The starting design was an antibody Fv modelled against the RNA-binding protein KhpA, lying across the target's helices, strands and a glycine-rich loop. All structures and outcomes described here were computed, and none was measured.

Target sequence: MIADFVAQFAKLIASYPDDVRVEVKEGDETAEILLYANQSDIGKLIGKEGKMIGAIKTVISGCKAKDGMSYRINVEAIK

Starting design: VH: QVQLVQSGAEVKKPGASVKVSCKASGYTFTIYSIHWVRQAPGQGLEWMGYIWAAYDETKYNEKFRGKATMTSDTSASTAYMELSSLRSDDTAVYYCARNDSSSFTLAYWGQGTTVTVSS VL: DIVMTQSPSTLSASVGDRVTITCKASQDVNDYLAWYQQKPGKAPKLLISDASFLESGVPSRFSGSGSGTEFTLTISSLQPDDFATYFCQQSLNFVHTFGQGTKLEIK

H: and L: mark the binder's heavy and light chains, and residues without a prefix belong to the target. Numbering is sequential along each chain.

In CDR-H1, H:T28 and H:I31 rested against helical Q39 and I42. In CDR-H2, H:W52 covered I46, while H:Y55, H:E57 and H:K59 faced the G47–G50 loop. CDR-H3 hydrogen-bonded to the strand backbone at I73 and V75 and set H:F104 against G50 and I53. The light chain placed L:F53 over T30 and R72, with salt bridges from L:D50 to K57 and L:E55 to R72.

## Variant 1: H:Y50H+H:Y55L

H:Y50H+H:Y55L was predicted to leave binding about as it was. H:Y55 had hydrogen-bonded to the backbone of G43, G47 and K48, whereas leucine simply lay against G43, I46 and G47. Histidine lost the faint contact of H:Y50 with E49. Elsewhere, H:Y32 gained a hydrogen bond to E76, and the losses included the H:K59–E49 salt bridge. The tyrosine's backbone bonds thus seemed dispensable. The start remained the working design.

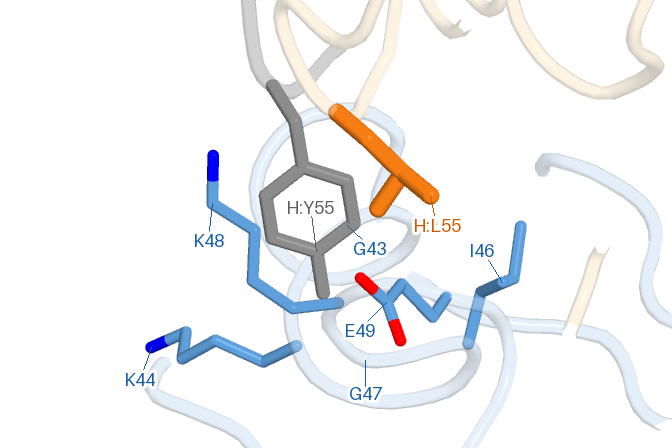
H:Y55L near G43, I46, G47 and K48, with the old side chain gray, the new one orange and target residues blue. Throughout, dashed lines are the polar contacts of just the one model drawn; a bond that most other predictions lack is treated as absent in the text.

## Variant 2: H:T30S+L:F94H

In this model, H:T30S+L:F94H appeared to leave the binder no better or worse at binding. Neither residue at H:30 held a lasting contact. Histidine gave up the contact of L:F94 with E49, while H:W52 reached E49 and G50, perhaps compensating. Neither replacement was kept.

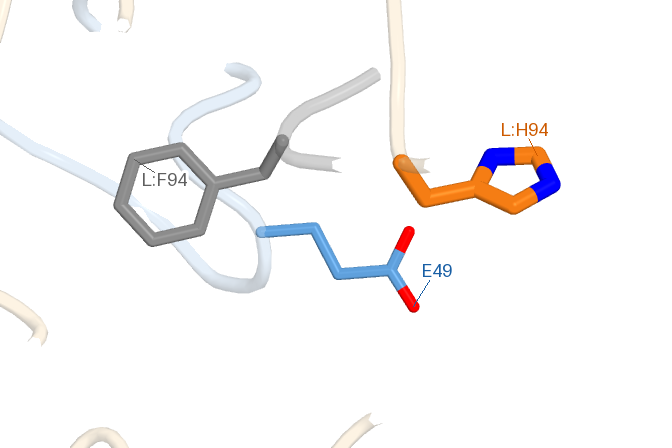
L:F94H beside target E49.

## Variant 3: H:Y32F+H:D100T

The predicted outcome of H:Y32F+H:D100T for target engagement was essentially no change. Removing the H:Y32 hydroxyl ended its hydrogen bond to the V75 backbone, leaving a ring that grazed I46. Threonine could not continue the H:D100 salt bridge with R72. Either these polar contacts mattered little, or new ones, such as an H:S102–N74 hydrogen bond, offset them. The pair was set aside.

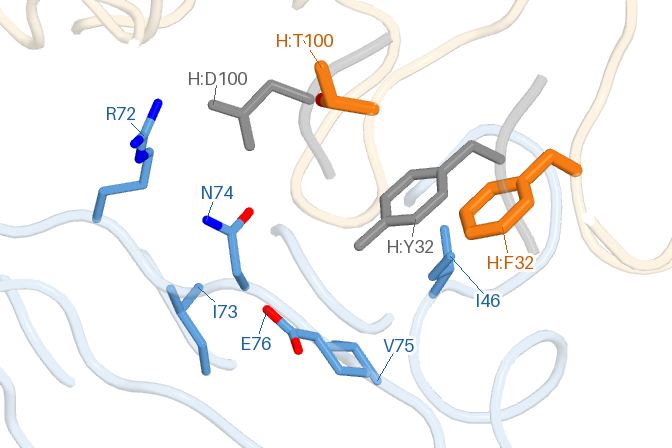
H:Y32F+H:D100T with target I46 and R72 through E76.

## Variant 4: H:I31V+H:S102T

H:I31V+H:S102T left predicted binding much the same. Valine, though shorter, still met I42. Threonine retained serine's hydrogen bond to the I73 backbone, traded contact with R72 for N74, and bonded to K57 through its own backbone. These conservative replacements seemed tolerated but were not carried forward.

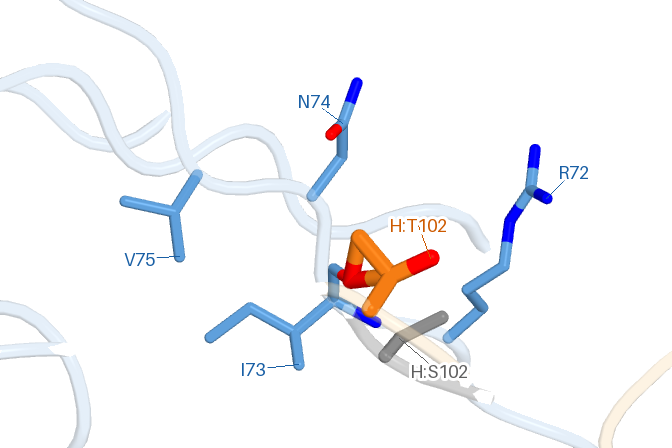
H:S102T along target R72 through V75.

## Variant 5: H:W52Y

In this model, H:W52Y appeared to make the binder better at binding. Tyrosine covered I46 as tryptophan had, and H:Y32 now joined it there. The smaller ring may have let both heavy-chain loops settle around this hydrophobic side chain. The gain came despite loss of the H:D100–R72 salt bridge, and this variant became the working design.

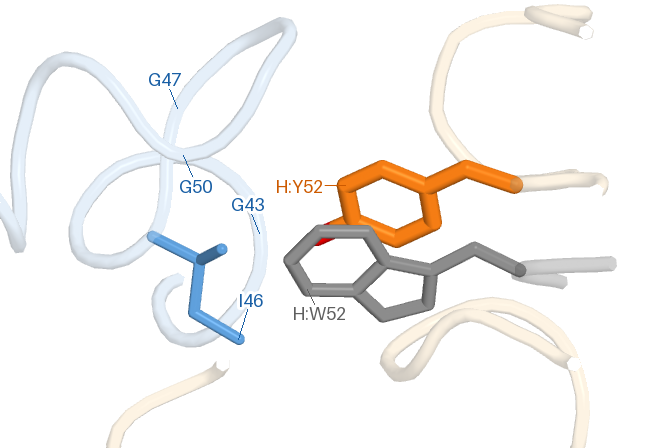
H:W52Y with target G43, I46, G47 and G50.

## Variant 6: H:Y52I

The computed outcome of H:Y52I for target engagement was a loss. Tyrosine had rested on I46, but with isoleucine the binder could not be placed reliably, so its new contacts were unknown. Since tryptophan and tyrosine both served here, a broad aromatic face probably suited I46 better than a short, branched chain. H:Y52 stayed.

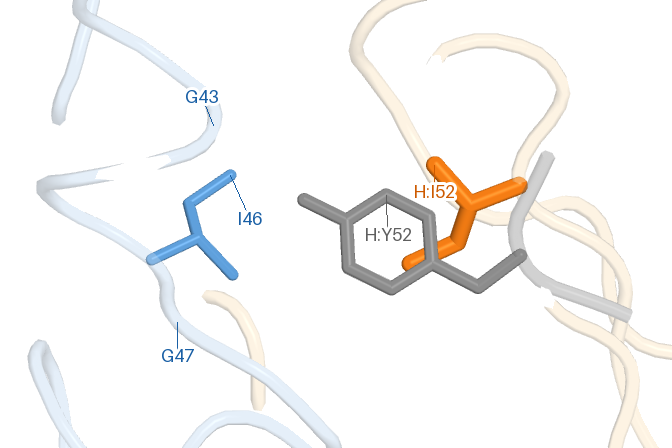
H:Y52I with target G43, I46 and G47.

## Variant 7: H:I31N+H:Y55F

H:I31N+H:Y55F strengthened predicted binding. Asparagine preserved isoleucine's contact with I42, and its amide added a hydrogen bond to the Q39 backbone. Phenylalanine stayed against G47 and K48 but lost tyrosine's hold on G43, including the hydrogen bond. The new bond to Q39 was a plausible contributor, although neither replacement was tested alone. Both entered the working design.

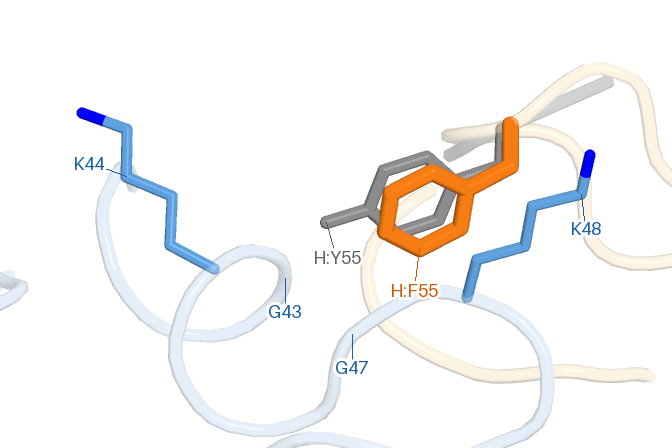
H:Y55F with target G43, K44, G47 and K48.

## Variant 8: H:S102F

In this model, H:S102F appeared to leave the binder worse at binding. In the working design, this CDR-H3 serine hydrogen-bonded to N74. Phenylalanine spread over I46, I53, I73, N74 and V75, but the H:N31–Q39 bond disappeared, as did the H:Y32–I46 and L:D50–R72 packing. The ring may have reached a hydrophobic patch at the price of unseating other loops. It was not kept.

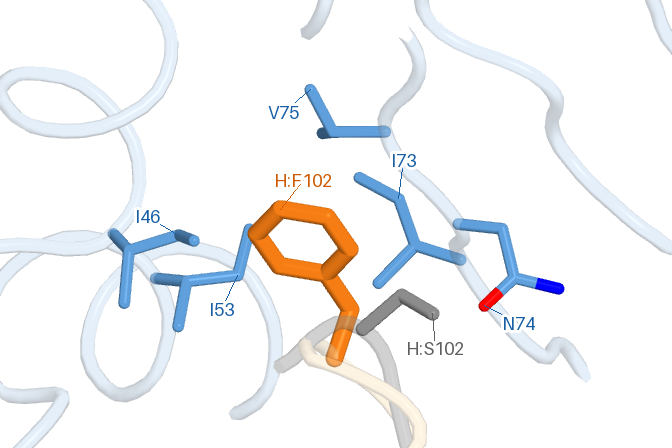
H:S102F among target I46, I53, I73, N74 and V75.

## Variant 9: H:K59N+L:F53V

The predicted outcome of H:K59N+L:F53V was a large loss of engagement, with no dependable binding geometry. H:K59 had by now only brushed E49, whereas L:F53 in CDR-L2 had lain across strand residues T30, S70, Y71 and R72. Shrinking that ring to valine seemed the likelier cause, though the pair did not separate the effects. Both were dropped.

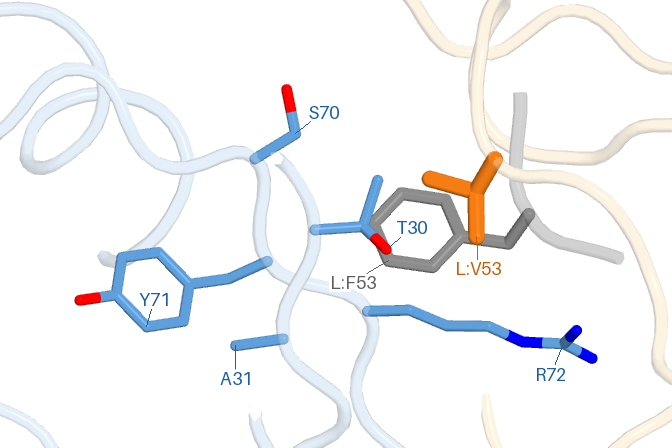
L:F53V with target T30, A31 and S70 through R72.

## Variant 10: H:S101F

H:S101F weakened predicted binding. Phenylalanine at this CDR-H3 position met only I46, just as serine had. Meanwhile H:N31 lost its bond to Q39, H:Y32 left I46, and L:F53 left Y71. The added bulk apparently disturbed the interface without finding new partners, and the working design was unchanged.

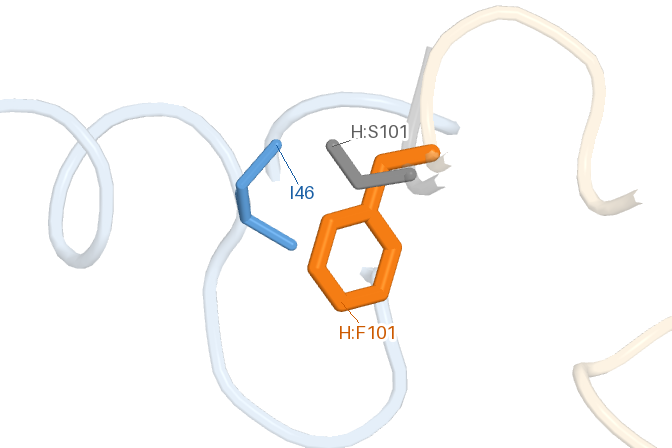
H:S101F beside target I46.

## Variant 11: H:Y50R

In this model, H:Y50R appeared to leave the binder far worse at binding, and no trustworthy complex emerged. The tyrosine's marginal contact with E49 did not explain so large an effect. Histidine had been tolerated in variant 1, so a ring here may have supported the binder's own loops in a way that long, charged arginine could not. H:Y50 was retained.

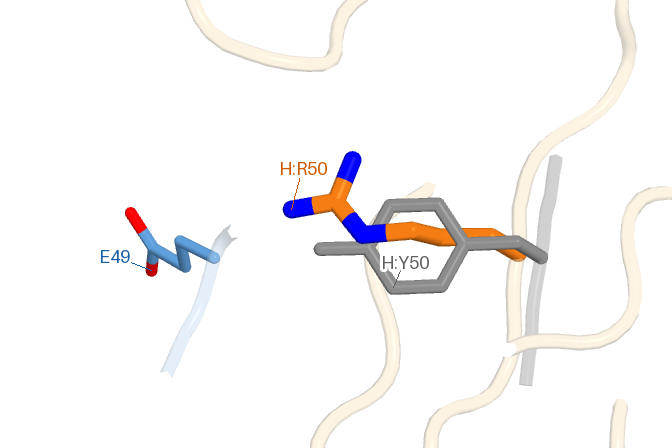
H:Y50R with target E49.

## Variant 12: L:S52V

The computed outcome of L:S52V for target engagement was an improvement. Serine had made no persistent contact, while valine, next to L:F53, skimmed T30 and S70. H:S101 also gained a hydrogen bond to the V75 backbone. Such light contact suggested an indirect benefit, perhaps from the branched side chain steadying CDR-L2. The replacement was carried forward.

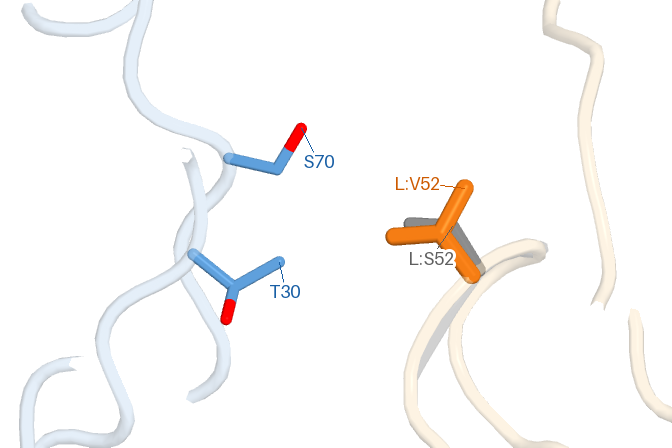
L:S52V near target T30 and S70.

## Variant 13: H:S33A

H:S33A was predicted to strengthen binding. Neither serine nor alanine at this CDR-H1 position stayed in touch with the target, so direct contacts offered no explanation. A hydrogen bond appeared between H:S103 and K57, possibly because removing the hydroxyl let CDR-H3 adjust. H:A33 joined the working design.

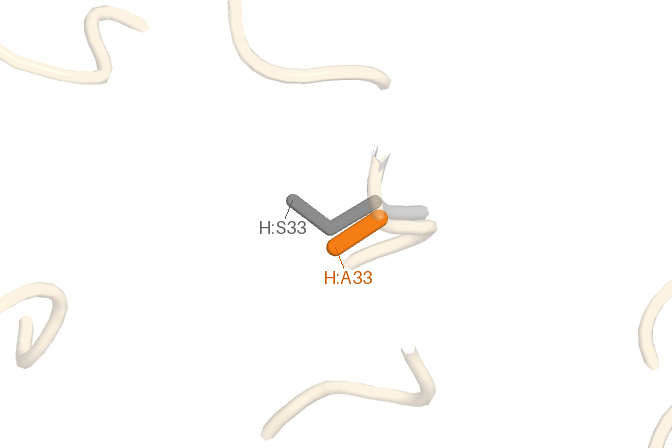
H:S33A, with no target residue near enough to be drawn.

## Variant 14: L:F53D

In this model, L:F53D appeared to make binding much worse, leaving the binder's placement uncertain. The ring had covered T30, A31, E32, S70, Y71 and R72. Aspartate offered little surface for that patch and would have brought negative charge near E32, even with R72 close by. Together with variant 9, this pointed to a need for a large, flat side chain. L:F53 stayed.

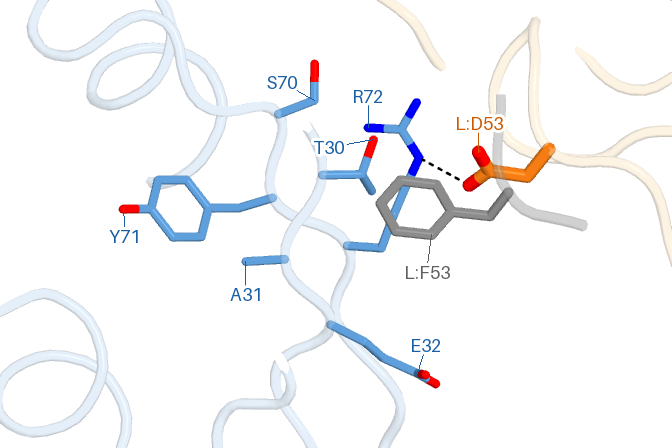
L:F53D with target T30 through E32 and S70 through R72.

## Variant 15: H:S101F+H:S102F

The predicted outcome of H:S101F+H:S102F for target engagement was an improvement. The serines had touched I46, R72 and V75 and hydrogen-bonded to N74 and the V75 backbone. Now H:F101 nestled among L35, I42, L45, I46, I53, I73 and V75, while H:F102 met I53, K57, I60, R72 and I73. L:N30 gained a hydrogen bond to S61, although the H:S103–K57 bond and L:F53–A31 contact were lost.

Each replacement had lowered predicted binding alone. Together, the rings seemed to fill the hydrophobic groove between helices and strands without dislodging CDR-H1. However, L:S52V and H:S33A had been added since the single tests and may also have enabled this fit. Both phenylalanines were kept.

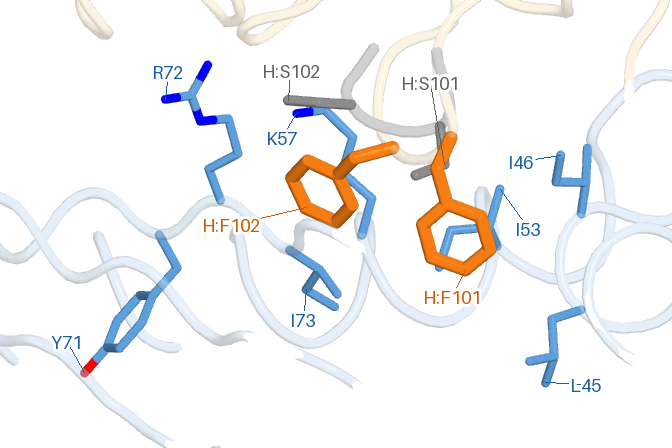
H:S101F+H:S102F among target L45, I46, I53, K57 and Y71 through I73.

## The resulting design

Variant 15 was the best overall, carrying H:I31N+H:S33A+H:W52Y+H:Y55F+H:S101F+H:S102F+L:S52V. Its predicted binding was far better than that of the start, and its interface was modelled with confidence.

Final design: VH: QVQLVQSGAEVKKPGASVKVSCKASGYTFTNYAIHWVRQAPGQGLEWMGYIYAAFDETKYNEKFRGKATMTSDTSASTAYMELSSLRSDDTAVYYCARNDFFSFTLAYWGQGTTVTVSS VL: DIVMTQSPSTLSASVGDRVTITCKASQDVNDYLAWYQQKPGKAPKLLISDAVFLESGVPSRFSGSGSGTEFTLTISSLQPDDFATYFCQQSLNFVHTFGQGTKLEIK

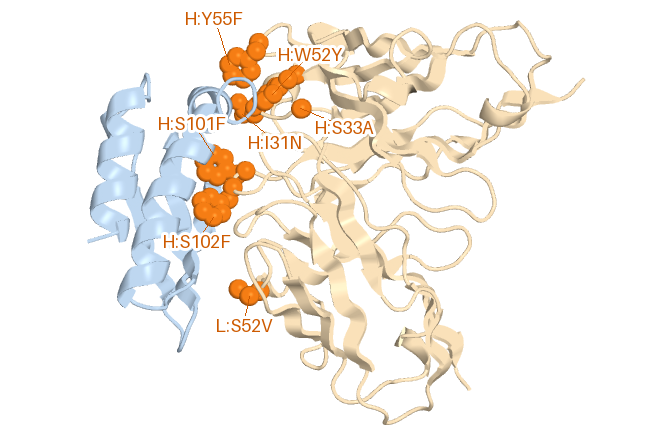
The whole final complex, with the target pale blue, the binder pale orange and side chains that differ from the start as orange spheres.

## What the predictions favored

The predictions favored an aromatic center: H:F101 and H:F102 together in the groove around I46, I53 and I73, with H:Y32 and H:Y52 on I46 and H:F104 on G50 and I53. L:F53 supplied a broad ring across the strands, and H:F55 lay against the glycine-rich loop without needing a hydroxyl. Small nonpolar residues were preferred to serine at H:33 and L:52, despite little or no direct contact.

Around this center, the favored design placed hydrogen-bonding H:T28 and H:N31 at Q39, and acidic L:D31, L:D50 and L:E55 opposite K64, K57 and R72. Those light-chain salt bridges were never tested by replacement, while the one from H:D100 appeared expendable.

The predictions argued against a small or acidic residue at L:53, isoleucine in place of the ring at H:52, and arginine at H:50. They also disfavored a lone phenylalanine at H:101 or H:102 in the background tested, where the added bulk cost CDR-H1 its contacts with Q39 and I46.